# Reading a minibinder's interface, one change at a time

The target is DNA protection during starvation protein.

Target sequence: MDCKKLNEYLSNLAVLNAKLHNLHWNVKGIHFMEIHQFTETLYNDFFEKYDEVAELLKMRGEKPLVKLSDYVQNASIKELDENDFSSDEVIKIIQEDLNTMKNLATDIRNTADKADDFEVVSMFEGHISGYSKNLWFIKSMLA

Starting minibinder: GARALASLLLRDVEKARAFLRSAFRLLRQRKERAKKAGGRRNRRLARAIKQLIWTLGAAFRAYFKGDTPSFRRNLVSVLEDPVYQALVRQ

Structure prediction before any mutation:
């Protein structure tokens, strides 16, 4: 089990929770309600994954990162400053971040599969499926 | 029964791999289905499935550490759980 990559992934989930709240509050325009609801669905989903990944590390006798400062230092997802965001900007930001998460989840899944670690494989296949569905929604929104 | 299946899986690592992979996928799929369906009944079902996934995880880890008593205990607990049995019959 690659604990460094799992802690990077965990850190990304923590950063994304805060980042999605920023987008949730600060999106502007005619599509506010749709984006406000979409970001809420996403940060609730990421919060659940955050707990799930941290619990996996604990069950394996490992130590999940727990400090906000450690999450920022170890995340590959970048925070946003306060701003007003258009609906298009929010959706493009989320698209980029979901692709980052899908790619990292795929790497974790593939490494676990080589080790026959089906507990990790099944978890991350579920994450990948959810990212693919949300990326399809985003592609349809941007069409 | 459950104890017989546990003994079979202890003798045949390839069958154990196949069984555990399928069981994790089933439970996770059904947990997501219950969460998407929503409502109090389905939230309770999703929590019950989460507990089954945790117990199956303990069985999985015990199997590959060679902790036979823990594997038997945790696997039998999953296989005999009425929620698991209902999900397998679907």
């Amino acid at each position: 089990m690659d604990c460094k990559k799992l802690n990077e992934y965990l850190s990304n989930l923590a950063v994304l929770n805060a980042k999605l709240h920023n987008l949730h509050w600060n999106v502007k325009g005619i599509h506010f309600m749709e984006i406000h609801q979409f970001t809420e669905t996403l940060y609730n989903d990421f919060f659940e994954k955050y707990d799930e990944v941290a619990e996996l590390l604990k069950m394996r006798g490992e130590k999940p990162l727990v400090k906000l400062s450690d999450y920022v230092q170890n995340a590959s997802i970048k925070e946003l400053d306060e701003n007003d965001f258009s609906s298009d900007e929010v959706i493009k930001i989320i698209q980029e971040d979901l692709n980052t998460m899908k790619n990292l989840a795929t790497d974790i899944r593939n490494t676990a599969d080589k080790a026959d670690d089906f507990e990790v494989v099944s978890m991350f296949e579920g994450h990948i499926s959810g990212y693919s569905k949300n990326l399809w929604f985003i592609k349809s929104m941007l069409a | 029964g459950a104890r017989a299946l546990a003994s079979l899986l202890l003798r045949d690592v390839e069958k154990a791999r196949a069984f555990l992979r399928s069981a994790f996928r089933l439970l996770r799929q059904r947990k997501e289905r219950a969460k998407k369906a929503g409502g109090r009944r389905n939230r309770r079902l999703a929590r019950a499935i989460k507990q089954l996934i945790w117990t199956l995880g303990a069985a999985f880890r015990a199997y590959f550490k060679g902790d036979t008593p823990s594997f038997r205990r945790n696997l039998v607990s999953v296989l005999e759980d009425p929620v698991y049995q209902a999900l397998v019959r679907q």

Every structure and every shift in binding described here is a computational prediction, not a laboratory observation.

## 1. R17M

With R17M in place, predicted binding is weaker than for the parent, the best design so far, which here is the starting sequence. R17, on the binder's second helix, forms a salt bridge with target D116 and rests against target F118. Methionine keeps a long, flexible chain but has no charge, so losing the bridge may be the cost. The candidate cannot be placed on the target reliably, which leaves its contacts unknown.

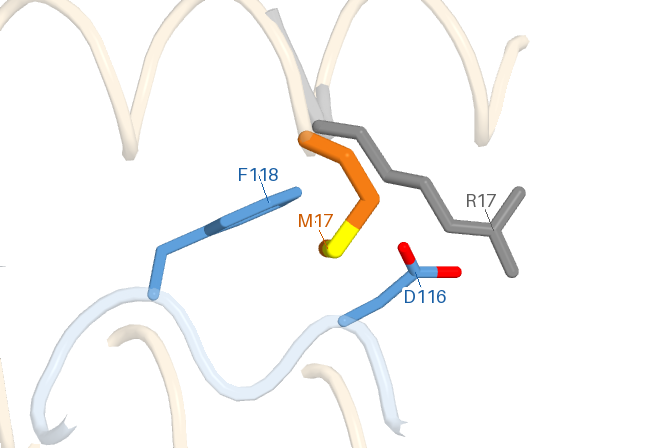
R17M laid onto the parent's pose, with the old side chain in gray, the new one in orange, and target D116 and F118 in blue. Each close-up shows one of several predicted models, with close polar atoms joined by dashes; a bond that most other predictions lack is treated as absent in the text.

## 2. R61F

After R61F, the predicted affinity is lower. On the binder's third helix, R61 touches target M59 and pairs with E119, while lying close to the like charge of target R60. Phenylalanine removes attraction and repulsion together. Its rigid ring may fit poorly here, though there is no dependable model of the complex to check.

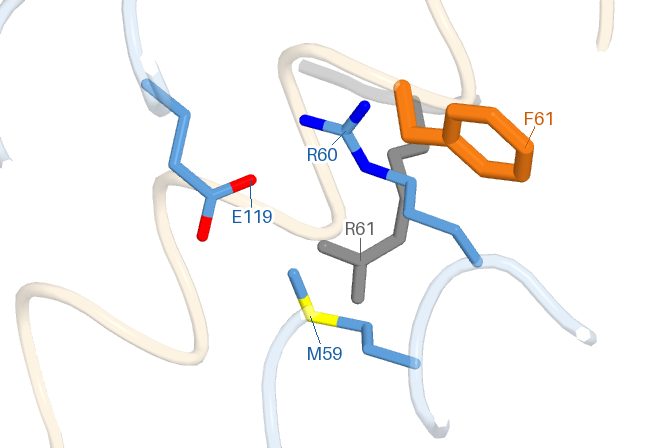
R61F beside target M59, R60 and E119.

## 3. R25E

R25E is predicted to make the binder hold the target less well. In the parent, R25 on helix 2 sits near the target's positive R109 and bridges to its negative E125. Reversing the charge could relieve one repulsion, but it would turn the salt bridge into another. That may be a poor trade, although the candidate's pose is uncertain.

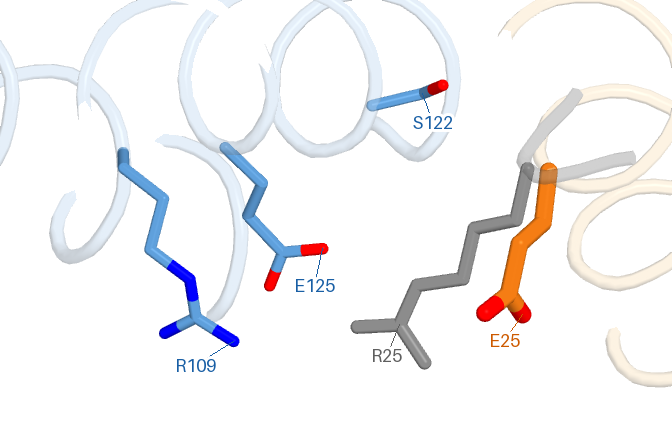
R25E with target R109, S122 and E125.

## 4. R21I

With R21I in place, modelled binding falls below the parent's. Binder R21, also on helix 2, lies near target R109 and leans on F118. Isoleucine avoids the like charge, but its short, branched chain may not reach the ring as arginine's long stem does. No trustworthy pose emerges to confirm this.

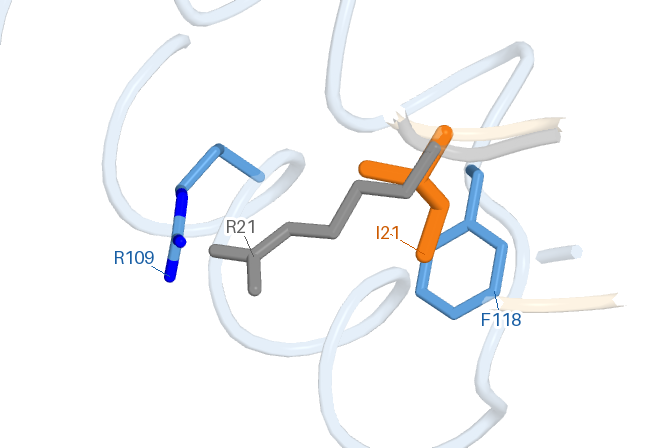
R21I overlaid on the parent's pose, with target R109 and F118.

## 5. K50H

After K50H, the computed affinity drops. From binder helix 3, K50 makes salt bridges to both D51 and E55 on the target. Histidine is shorter and mostly uncharged at neutral pH, so it probably serves this acidic patch less well. Where the candidate would sit is unresolved.

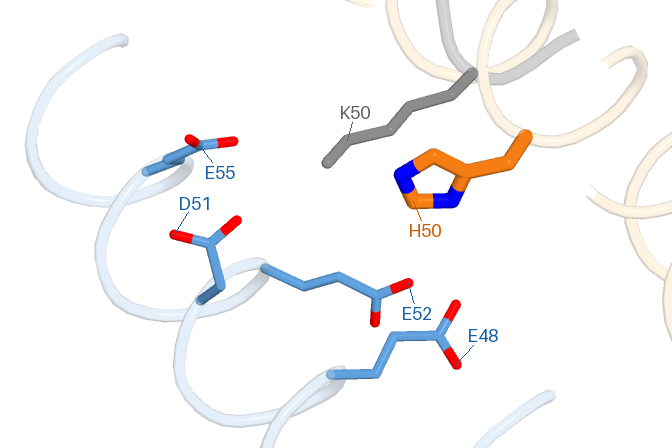
K50H and target E48, D51, E52 and E55.

## 6. R61L

R61L leaves the binder's predicted grip about the same. Leucine gives up the bridge to target E119 and the contact with M59, and instead packs against target R60 without repelling it. Elsewhere, binder L20 meets target F118, and binder K31 pairs with target E52. The gains and losses seem to cancel, and the parent stays. Since leucine is tolerated, lost charge alone is unlikely to explain the phenylalanine result.

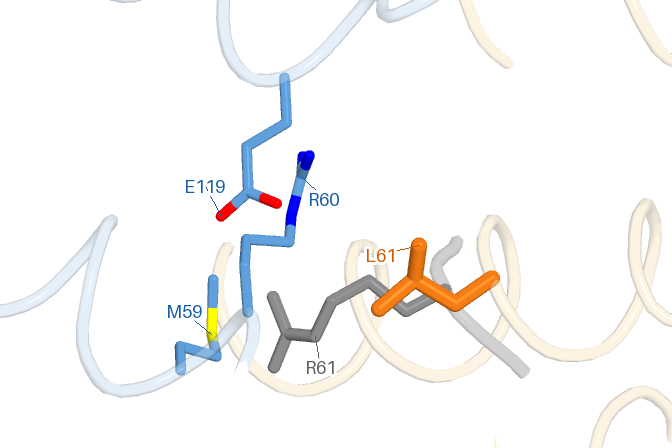
R61L next to target M59, R60 and E119.

## 7. P69E

With P69E in place, expected binding roughly matches the parent's. Position 69 is on the binder's fourth helix, where neither proline nor glutamate makes a lasting contact with the target. That probably explains why such different side chains perform alike. The change is not kept.

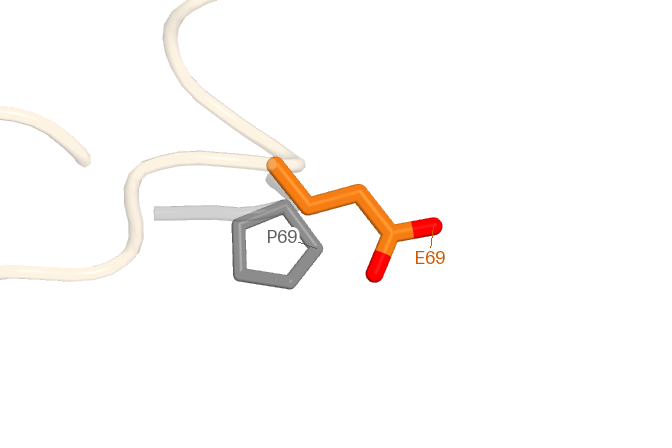
P69E, with no target residue near enough to draw.

## 8. R28L

After R28L, the modelled affinity is lower. R28 on binder helix 2 does two jobs, bridging to target E52 and lying against S122 and M123. Leucine cannot make the bridge, and its packing presumably falls short of compensating. The candidate's placement is too uncertain to say more.

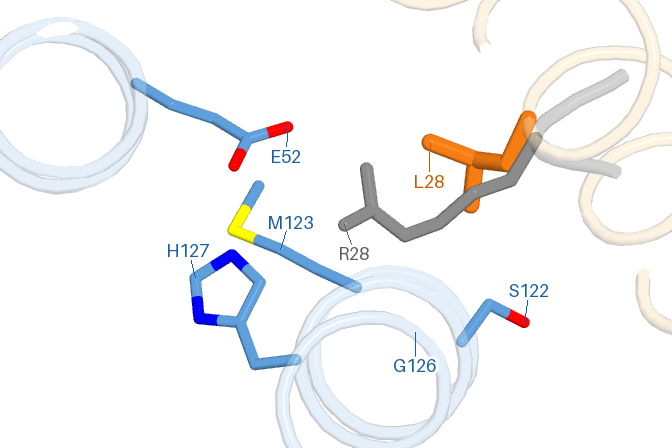
R28L among target E52, S122, M123, G126 and H127.

## 9. F24V

F24V makes for a weaker binder in the prediction. The parent's F24, on helix 2, spreads across target F118, E119 and S122. Valine is hydrophobic too, but probably too small to cover that surface. This reading rests on the parent alone, as the candidate has no well-defined pose.

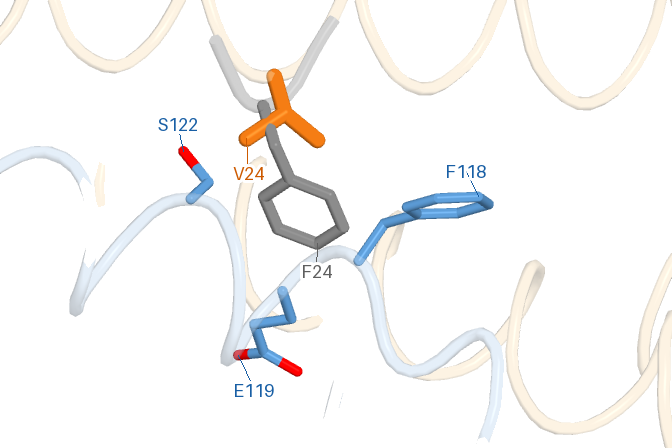
F24V with target F118, E119 and S122.

## 10. R28H

With R28H in place, predicted binding is about level with the parent's, so the parent remains. Histidine loses the bridge to target E52 but still packs against S122 and M123, and it adds a hydrogen bond to S122. Meanwhile, binder K31 picks up E52. Arginine therefore looks replaceable here, and a flat ring may suit the site better than leucine's branched tip.

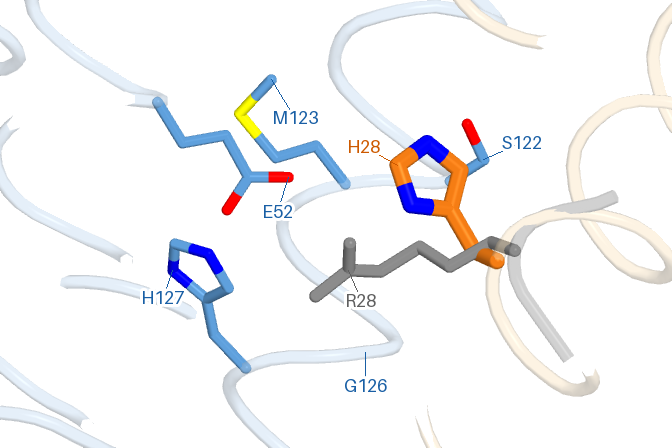
R28H alongside target E52, S122, M123, G126 and H127.

## 11. R28F

After R28F, the predicted affinity is much higher, and this candidate becomes the parent. The ring lies against target E119, S122 and M123, while binder K31 again takes over the bridge to E52. Binder L20 reaches target F118, and binder R25 gains a backbone hydrogen bond with target S122. The binder's R21 and R25 also no longer crowd target R109.

Together, the three substitutions suggest that position 28 rewards a broad, flat, nonpolar face. Leucine is nonpolar and histidine is flat, but phenylalanine is both.

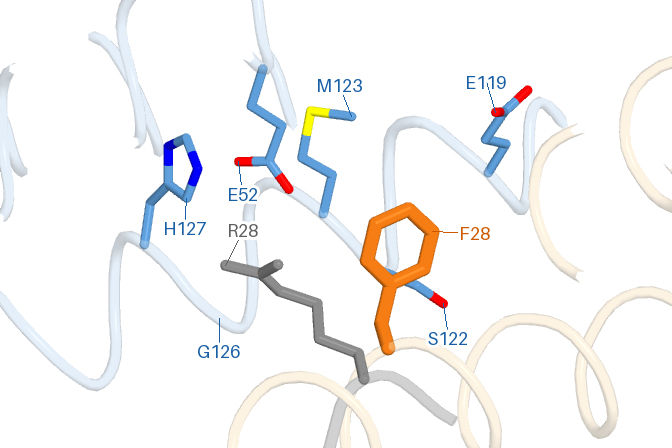
R28F with target E52, E119, S122, M123, G126 and H127.

## 12. I53N

I53N is predicted to make the binder far worse at holding the target. Both side chains only graze target E119 from helix 3, so direct contacts do not explain the size of the drop. There are shifts elsewhere: binder F28 trades target E119 for G126, binder R25 loses its hydrogen bond, binder F60 meets target D116, and binder E32 approaches the like charge of target E52. Isoleucine may help hold the binder's helices in position, a job less suited to polar asparagine, which is also a poorer helix former.

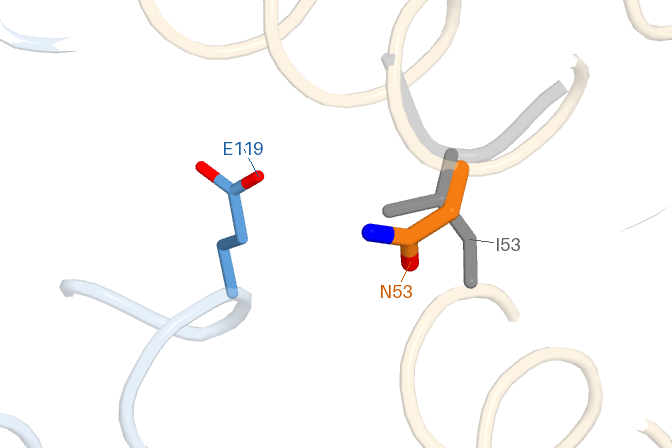
I53N near target E119.

## 13. R25H

With R25H in place, computed binding is weaker than the parent's. The backbone hydrogen bond with target S122 survives, but the salt bridge to target E125 disappears. Both replacements at binder position 25 remove the positive charge and both fare worse, which suggests that the bridge is useful in these parents.

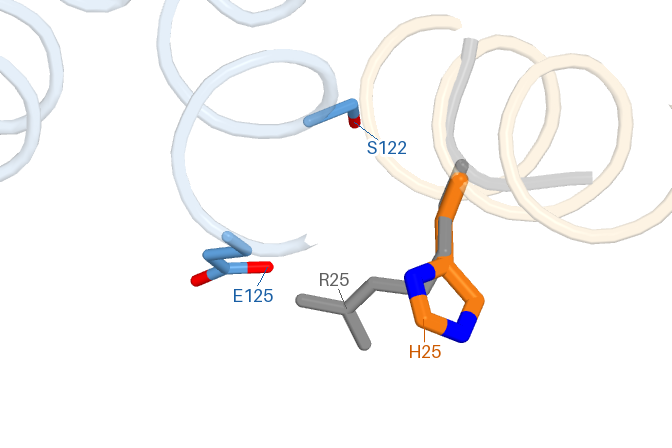
R25H beside target S122 and E125.

## 14. R61L

After R61L, now made alongside F28, the expected affinity is higher, and the change is carried forward. As before, leucine gives up the bridge to target E119 and replaces a like-charge encounter with packing against target R60.

The same change is neutral in candidate 6. One possible reason is that binder R61 no longer touches target M59 in this parent, leaving less to lose. A substitution's value can depend on the sequence around it.

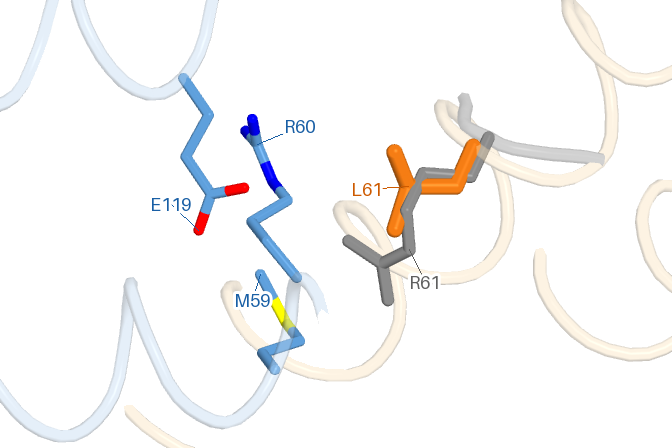
R61L shown with target M59, R60 and E119.

## 15. F60N

F60N makes the binder hold the target far better in the prediction, giving a new parent. On helix 3, phenylalanine rests on target D117 and F118, where a loop runs into a helix. Asparagine instead hydrogen bonds to the backbone of target D116 and F118. Binder F64 now packs against those same two residues, and binder I53 settles onto target E119.

The small amide seems to satisfy exposed backbone while making room for its neighbors. That apparently outweighs two losses: binder K50's bridge to target D51, and binder R25's hydrogen bond with target S122.

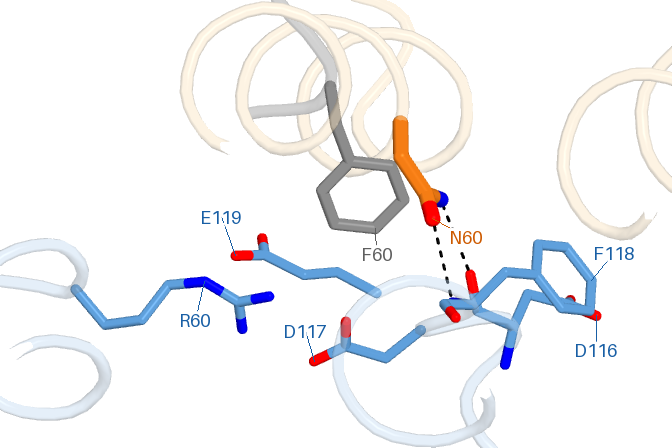
F60N with target R60, D116, D117, F118 and E119.

## 16. R17V

With R17V in place, modelled binding is about the same as the parent's, and the change is not adopted. Valine keeps the contact with target F118 but loses both the packing and the salt bridge at D116. Binder N60 and F64 now engage D116, which may make that bridge dispensable. The contrast with R17M is only suggestive, because both the side chain and the parent differ.

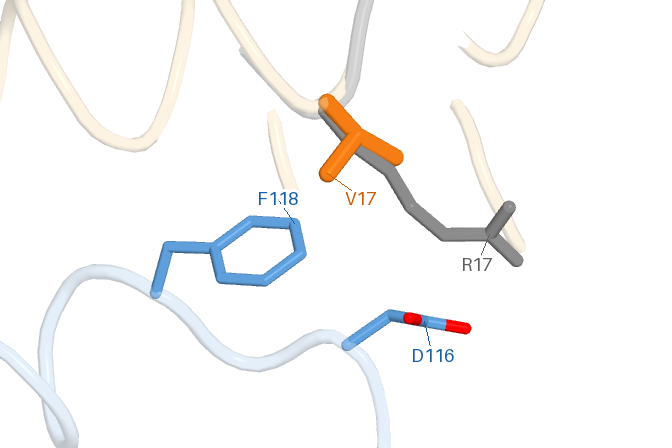
R17V next to target D116 and F118.

## What this target wants

The best design is candidate 15, which carries R28F, F60N and R61L and is predicted to bind far better than the start.

Final sequence: GARALASLLLRDVEKARAFLRSAFRLLFQRKERAKKAGGRRNRRLARAIKQLIWTLGAANLAYFKGDTPSFRRNLVSVLEDPVYQALVRQ

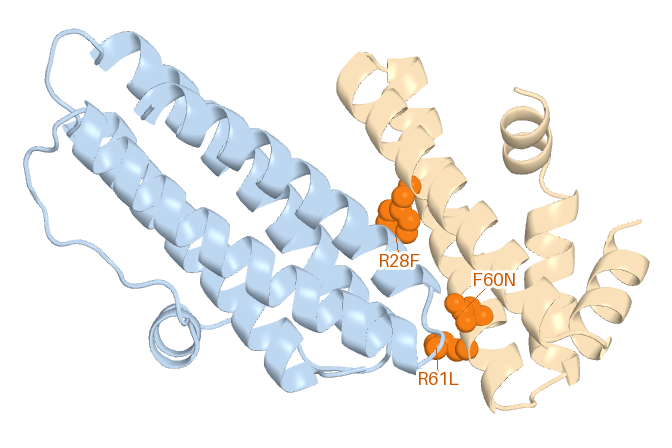
The whole final complex, with the target in pale blue, the binder in pale orange, and the side chains changed by R28F, F60N and R61L as orange spheres.

The predictions favor a binder that uses helices 2 and 3 to cover the target from D116 to M123. On helix 2, that means large aromatic rings at 24 and 28, with L20 and the long chain of R21 against target F118. On helix 3, it means a small hydrogen-bonding side chain at 60 for the target's backbone, supported by nonpolar I53 and F64. Binder W54 and L61 extend the packing to target M59 and R60.

Around this core, the predictions favor positive charges facing the target's acids, with binder K31 at E52 and binder K50 at E55. Arginine is also the best residue tried at 25, although its salt bridge is absent from the final model. Position 17 tolerates valine in the final design.

The changes to avoid, by these predictions, are shrinking F24, shortening R21, removing the positive charge at 25 or 50, and placing leucine at 28, phenylalanine at 61 or, above all, asparagine at 53. Hydrophobicity alone is a poor guide, since one large predicted gain comes from adding a phenylalanine and the other from taking one away.